# Fitting a minibinder to a TPM domain

A tryptophan sits in one of the helices of this target, a TPM domain-containing protein from Schleiferiaceae. The site around it includes a β-strand and helices carrying both greasy and charged side chains. Our candidate partner is a 73-residue minibinder.

The target sequence: MLSDFLTSEEIERIEKAIEEAECVTSGEIRIHITSKHDYDDILLAAVDKFAELGMDNTQEHNGVLIFICPARKEFAIIGDEGINRLVGQDFWDATRDVMLAEFKKGLFANGIIKGVKQAGESLAKFFPGKKSSVNELPNHISYD

The starting binder: QRARIAILVPRSDPRRRERLRRALERRAAEAERRGRRLEVLLFEADDDDRSARELASEEGLSLVLVFPWDDDQ

A model of the two together, with the target as the first chain:
Amino acid sequence: MLSDFLTSEEIERIEKAIEEAECVTSGEIRIHITSKHDYDDILLAAVDKFAELGMDNTQEHNGVLIFICPARKEFAIIGDEGINRLVGQDFWDATRDVMLAEFKKGLFANGIIKGVKQAGESLAKFFPGKKSSVNELPNHISYD
Amino acid sequence: QRARIAILVPRSDPRRRERLRRALERRAAEAERRGRRLEVLLFEADDDDRSARELASEEGLSLVLVFPWDDDQ
């Protein structure tokens, strides 16, 4: 299933990109990629995954979930309240735009990597790099 | 601890919006039983979600934004 969408090499590149982004920000970035495309509404699927992953369990409420369904060609970005209190209305526009540009070309790994890097750079302005080694959220990438 | 999620619903028929509202309320009740407070605010987007993004920023809400990348429809 994952071999049909992302190769193991691409997955490693994405995880490295998340680690690098989290070096410059205390914000915690997580990716969920779903192969399930028969859900009724992506909004419900994304909200369910956000809750399941405990994404609201960071001290600064600065978790970000990027939820991607390649089969339905849509994705969602969920930013926790700590982020939304501090940022302007266009905060997610740059991340959205870089991901869309690559996804429309069929370049999924590139789109995720660019989105993670852009999100990390954007978050660093409000949540500068952490010195702690403790991650407050689960694995960087989850799949179903 | 309380989580508040703002969800932008594209213009859709009222039945989809009502189904989403009920499903989200049920999820909020389940979270409360586990000791977490989840508040979900539904906004009806008119193809411009700027107002919902502005409100989420002003109120400090978790914001869910949906981006399709296939516009062949």

All structures and outcomes here are computed, with each swap judged from a predicted complex and nothing measured. Every variant is built on the best design so far and compared with it. Swaps always refer to the binder, which begins without a reliable pose on the target.

## 1. What does V66F+W69D do?

It gives a predicted loss. The binder's third strand gains a ring at position 66, while the following loop trades one for a negative charge. Neither design docks convincingly, so contacts cannot explain the result.

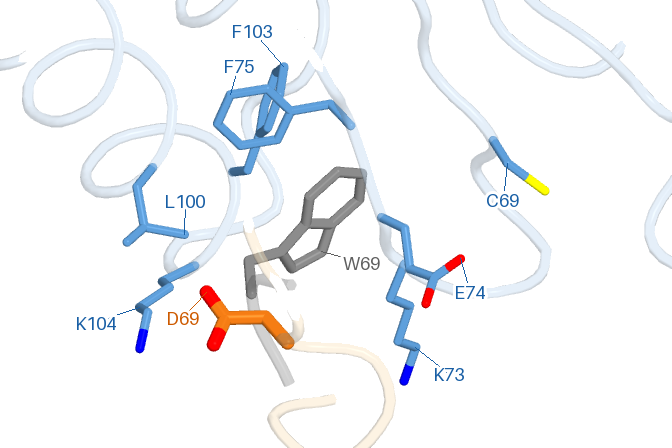
W69D near the target's Lys73, Phe75 and Phe103, with the old side chain gray, the new one orange and target residues blue. Throughout, dashed lines are the polar contacts of just the one model drawn; the discussion ignores those that don't recur across predictions.

## 2. How does V64F fare?

Predicted affinity is about the same. The new phenylalanine on the third strand lies against the target's Ala46, Val47 and Ile78. These are natural partners for a greasy ring, but the swap brings no clear benefit and is not kept.

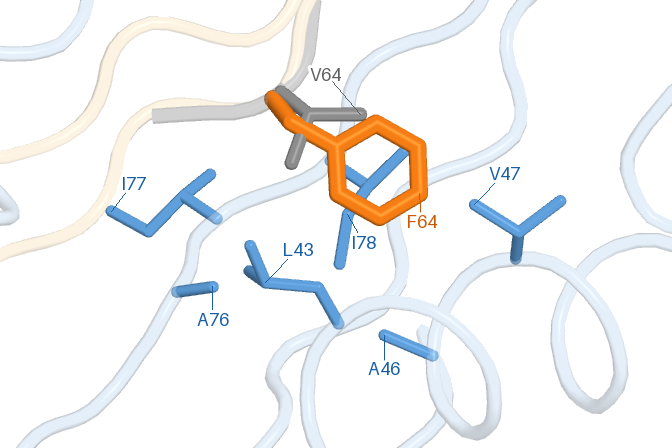
V64F with the target's Ala46, Val47 and Ile78.

## 3. What comes of R53K+G60P?

Predicted affinity is lower. Lysine preserves the charge in the binder's second helix, and proline stiffens the loop after it. With the pose still uncertain, neither can be tied to a contact.

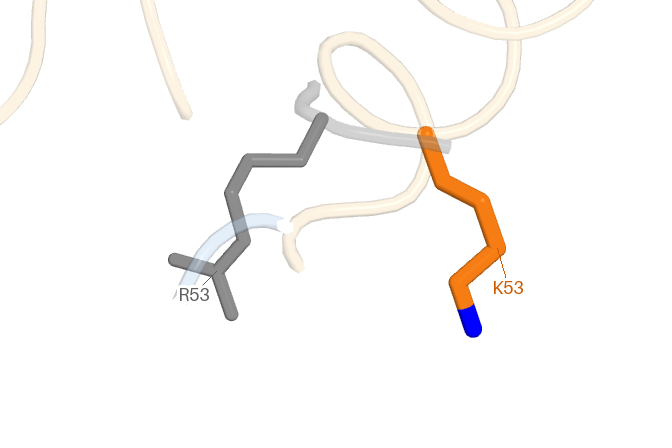
R53K, with the old binder laid onto the new pose and no target residue close enough to draw.

## 4. And A23Y+W69L?

This pair is a predicted loss. The first helix gains an aromatic ring and the loop at position 69 loses one, but there is no dependable interface to interpret.

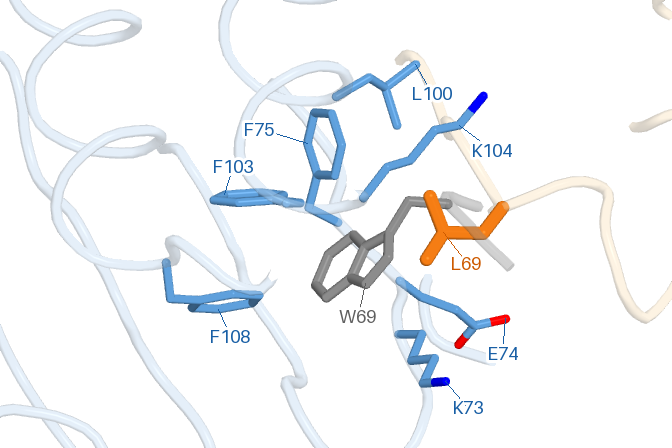
W69L near the target's Phe75, Leu100, Phe103 and Phe108.

## 5. Where does L65H+W69Q lead?

To lower predicted affinity, again without a settled pose. Both swaps put polar groups in place of largely hydrophobic ones. Every variant replacing the binder's Trp69 has fallen behind, which hints that it matters, though each carries a second swap.

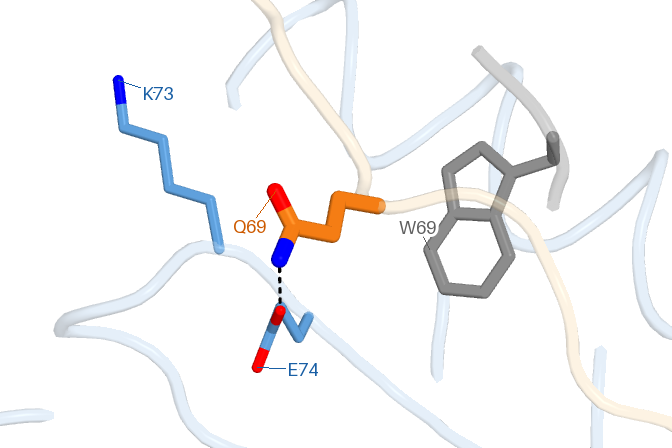
W69Q near the target's Lys73 and Glu74, with the old binder laid onto the new pose.

## 6. What happens with G60N?

The prediction is essentially unchanged. Asparagine adds a small polar side chain to the loop before the third strand, and docking stays uncertain. The starting sequence remains the best design so far.

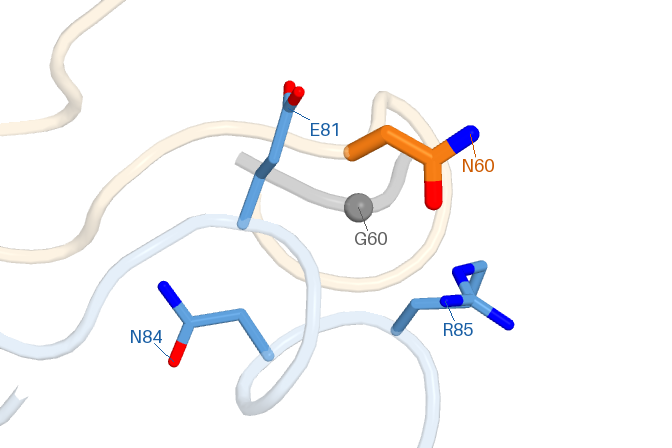
G60N near the target's Glu81, Asn84 and Arg85.

## 7. What does L63I+V66S do?

It brings a large predicted gain, and both swaps are kept. The binder now has a defined pose. Its Ile63 makes a backbone hydrogen bond with the target's Gly79 and rests against Asn84 and Trp92, while its Ser66 sits against the target's Leu43.

The binder's third strand is pairing with a target strand, as neighbours do in a β-sheet. Isoleucine, branched close to the backbone, favours that extended shape, and a small serine may fit more easily beside Leu43. Either swap, or both, could be responsible.

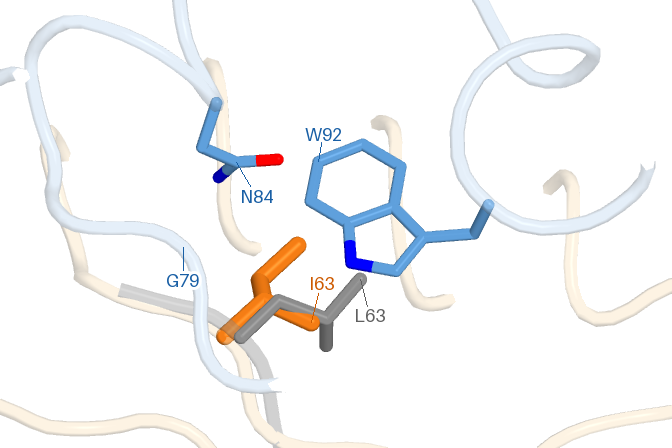
L63I with the target's Gly79, Asn84 and Trp92.

## 8. How does R53Y compare?

Predicted affinity is higher, so tyrosine stays. Arg53, in the binder's second helix, lay against the target's Gln89 and Trp92 and formed a salt bridge with Asp93. Tyrosine keeps the packing and gives up the bridge, and the binder's Ile7 also loses touch with the target's Val47. A flat, rigid ring probably suits the surface by Trp92 well enough to outweigh an exposed charge pair.

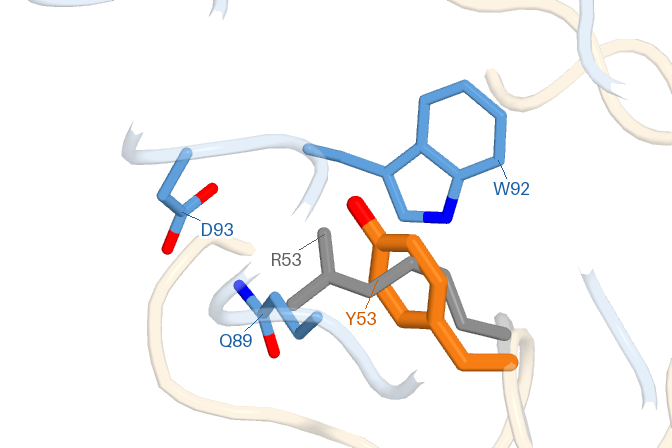
R53Y with the target's Gln89, Trp92 and Asp93.

## 9. What about L8R+F67M?

The result is a large predicted loss. On the binder's first strand, Leu8 only grazed the target's Leu43. Arginine there forms a salt bridge with Asp93 but also approaches the like-charged Arg96.

On the third strand, Met67 retains the backbone bond to the target's Phe75 and the packing on Phe75 and Arg96, while exchanging Ile77 for Leu100. Charge repulsion, the missing ring, or both may be the cost.

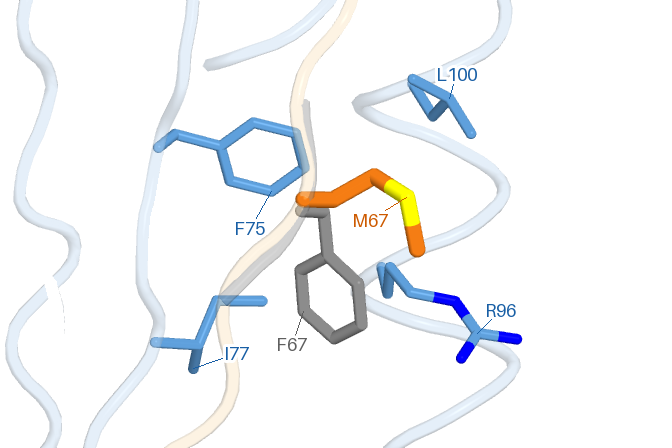
F67M with the target's Phe75, Ile77, Arg96 and Leu100.

## 10. What does A3M change?

It yields a predicted gain and is carried forward. Ala3, on the binder's first strand, reached only the target's Asp56. Methionine keeps that contact and extends to Phe50 and Ala51. Its long, flexible side chain seems to cover a hydrophobic patch beyond alanine's reach, even as the binder's Arg27 slips off the target's Leu44.

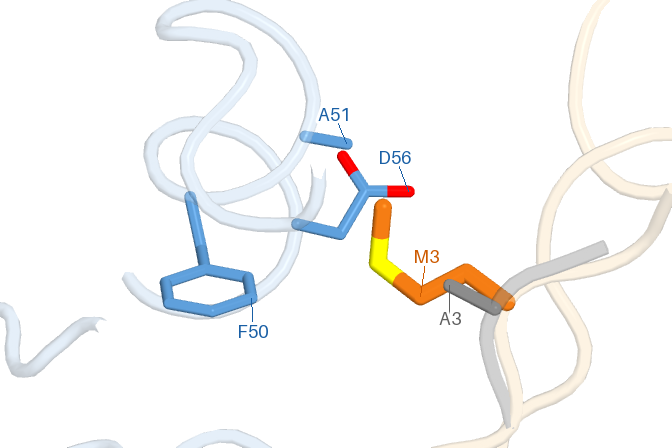
A3M with the target's Phe50, Ala51 and Asp56.

## 11. How does I63Y turn out?

Predicted affinity is much lower. Tyrosine still touches the target's Asn84 and Trp92, but the backbone bond to Gly79 disappears. The binder's Tyr53 also leaves Trp92, and its Asp70 loses a salt bridge with the target's Lys73. The ring is probably too bulky here and disturbs the strand pairing, which new contacts around the target's Leu44 do not offset.

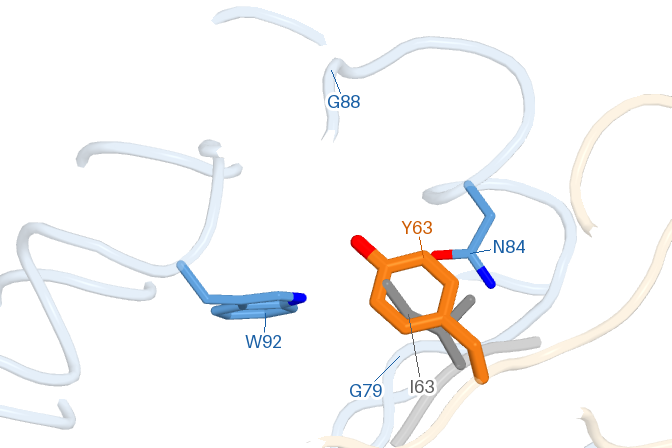
I63Y with the target's Gly79, Asn84, Gly88 and Trp92.

## 12. What follows from G60T?

A large predicted loss. The binder's Gly60 hardly met the target's Glu81 and Arg85, whereas threonine packs against both. Elsewhere, the binder's first helix gains contacts with the target's Asp41 and Leu44, and its Leu38 leaves Val47.

The loop may need a backbone shape that glycine adopts easily and branched threonine resists. Asparagine tolerates such shapes too, which fits the neutral G60N result, although that design had no settled pose.

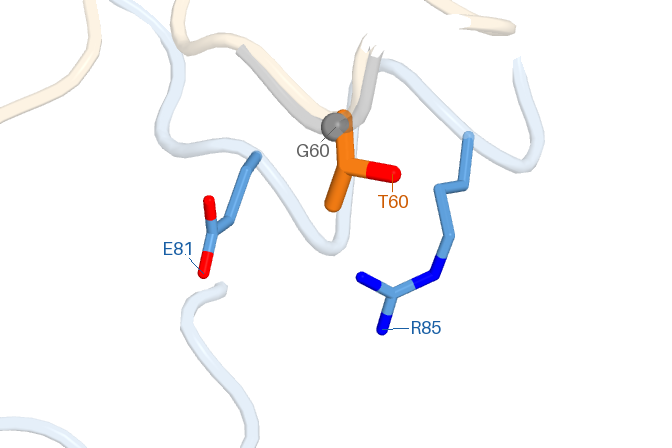
G60T with the target's Glu81 and Arg85.

## 13. What does F67I do?

Predicted affinity falls sharply. Isoleucine keeps the backbone bond to the target's Phe75, still touches Phe75, Ile77 and Arg96, and adds Leu100, so its own contacts do not explain the drop. Further away, the binder's Leu38 comes off the target's Val47. Together with the Met67 variant, this suggests that a broad aromatic face fits here better than an aliphatic chain.

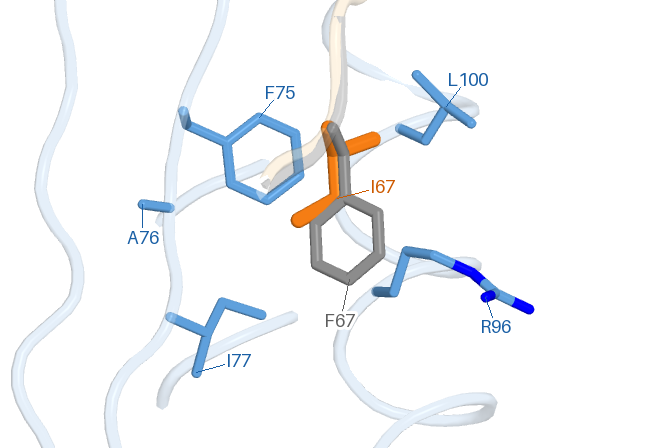
F67I with the target's Phe75, Ile77, Arg96 and Leu100.

## 14. And Y53W+I63M?

Together they give a predicted loss. The binder's Trp53 packs on the target's Gln89 and Trp92, as tyrosine did. Met63 holds the backbone bond to Gly79 and the contact with Asn84, but no longer touches Trp92. Methionine may fill this space less neatly than isoleucine, though the larger ring at position 53 could also contribute.

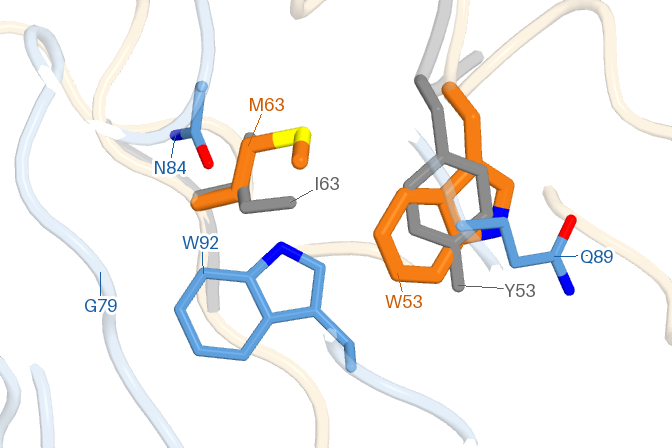
Y53W+I63M with the target's Gly79, Asn84, Gln89 and Trp92.

## 15. What comes of S62I+F67W?

A predicted gain, and both swaps join the best design so far. The binder's Ser62 was hydrogen bonded to the target's Asp80 and the backbone of Glu81. Isoleucine gives up those bonds, stays against Asp80 and reaches the hydrophobic Phe50. Trp67 keeps phenylalanine's partners, the target's Phe75, Ile77 and Arg96, while offering a wider ring.

Other contacts shift too. The binder's Arg50 gains a salt bridge with the target's Asp93 and its Tyr53 a hydrogen bond to Asn84, while its Ile63 loses Trp92. Better hydrophobic coverage is a plausible explanation, but neither swap can take the credit alone.

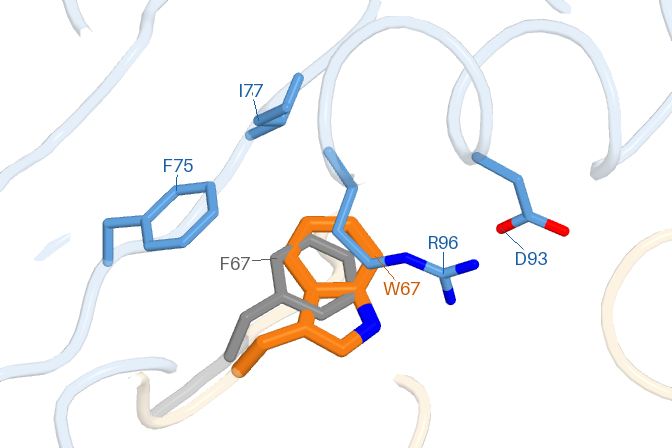
F67W with the target's Phe75, Ile77, Asp93 and Arg96.

## 16. How does A23G+D47P fare?

Predicted affinity is much lower. Binder position 23 only brushes the target's Leu44 before and after, and loop position 47 has no steady target contact either way. The cause may lie within the binder, since glycine tends to destabilize helices and proline restricts loops. The first helix gains contacts with the target's Leu43 and Leu44, while the binder's Leu38 loses Val47.

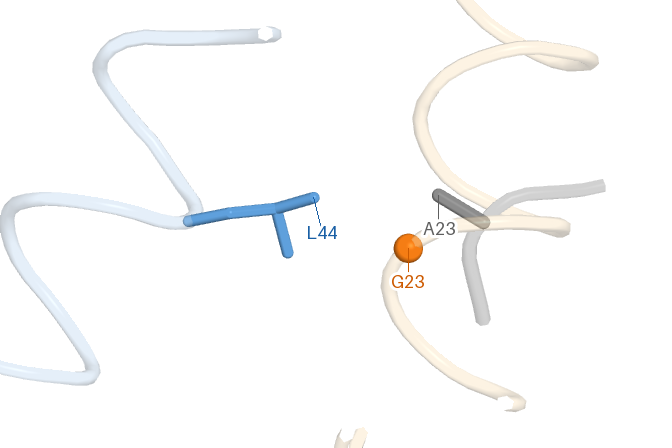
A23G beside the target's Leu44.

## 17. What happens with A23G+L65Q?

This is a predicted loss. The binder's Leu65 packed on the target's Gln89 and Trp92. Glutamine replaces that packing with a hydrogen bond to Gln89 and preserves the backbone bond to Ile77. Gly23 comes with the same shift toward the target's Leu43 and Leu44 as before, so either the altered helix or the reduced cover on Trp92 could be at fault.

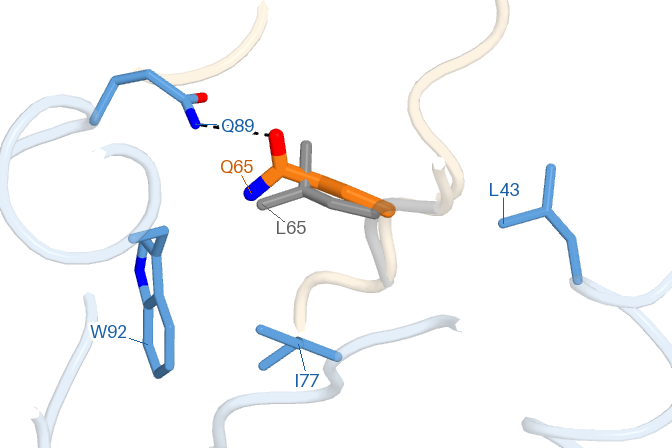
L65Q with the target's Leu43, Ile77, Gln89 and Trp92.

## 18. What about A23G+P68S?

Predicted affinity is lower. Pro68, at the end of the binder's third strand, made only glancing contact with the target. Serine adds a hydrogen bond to the backbone of the target's Lys73, but the binder's Asp70 loses its salt bridge to that lysine, and its Ser57 stops packing on Asn84. The first helix shifts again. Gly23 is common to all these losing pairs, making it a suspect, though it is never tested alone.

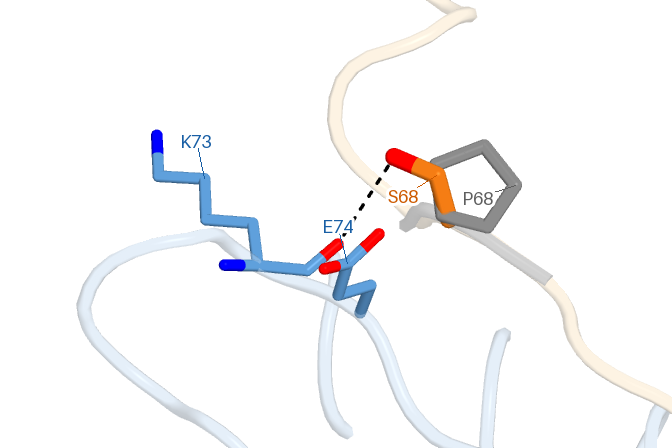
P68S with the target's Lys73 and Glu74.

## 19. What does L61R+L65Q do?

Predicted affinity holds about level, and the swaps are not kept. Binder loop position 61 bonds to the target's Asn84 through its backbone, which arginine does as well as leucine. Gln65 again trades packing on Gln89 and Trp92 for a hydrogen bond to Gln89. The binder's Tyr53 gains a bond to the target's Val87 backbone, while its Arg50 loses a salt bridge with Asp90.

Glutamine at 65 thus looks tolerable, unless Arg61 masks a cost. That adds to the suspicion around Gly23.

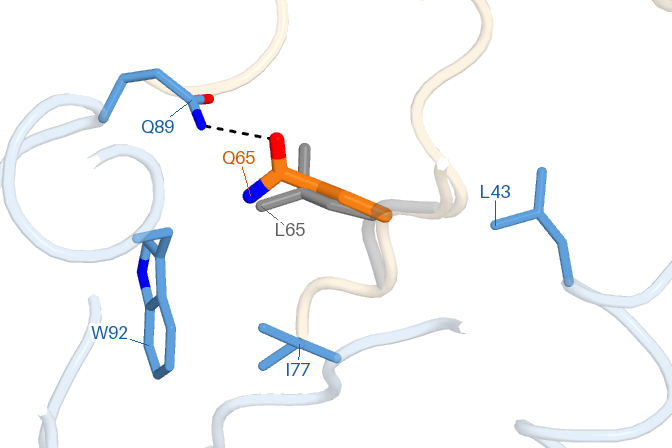
L65Q with the target's Leu43, Ile77, Gln89 and Trp92.

## What this target wants

The best design overall is variant 15, carrying A3M+R53Y+S62I+L63I+V66S+F67W. It has a confidently modelled interface and a large predicted gain over the start.

Its sequence: QRMRIAILVPRSDPRRRERLRRALERRAAEAERRGRRLEVLLFEADDDDRSAYELASEEGLIIVLSWPWDDDQ

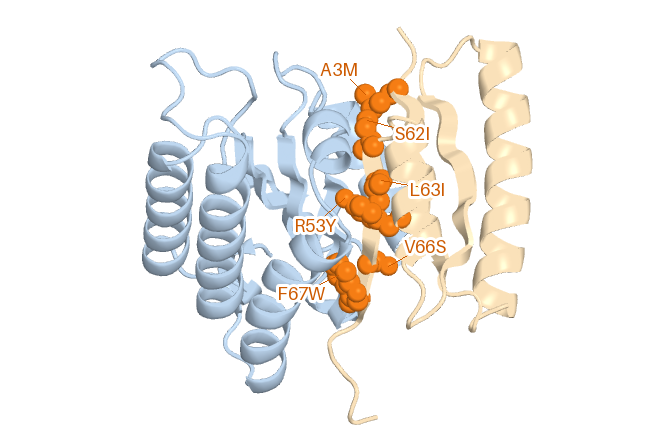
The final complex, with the target pale blue, the binder pale orange and side chains that differ from the start as orange spheres.

The predictions favour a binder that pairs with the target's strand. Backbone hydrogen bonds join binder positions 63, 65, 67 and 69 to the target's Gly79, Ile77, Phe75 and Lys73. Along this edge they favour isoleucine at 63, here paired with a small serine at 66, and an aromatic ring at 67. Position 65 appears more forgiving. The binder's Trp69 nestles among the target's Phe75, Phe103 and Phe108 and looks worth preserving.

Beside the strand, the models favour tyrosine at binder position 53 against the target's Trp92, and hydrophobic side chains on Phe50, supplied by Met3 and Ile62. Salt bridges line the rim: the binder's Arg16, Arg19, Arg27 and Arg50 meet target aspartates, and its Asp70 meets Lys73.

The predictions argue against a bulky ring at 63, an aliphatic chain at 67 and threonine at 60. Less certainly, they disfavour glycine at 23 and a positive charge near the target's Arg96. Extra contacts around the target's Leu44 repeatedly accompany predicted losses, so added contact is a poor guide unless the rest of the interface stays well seated.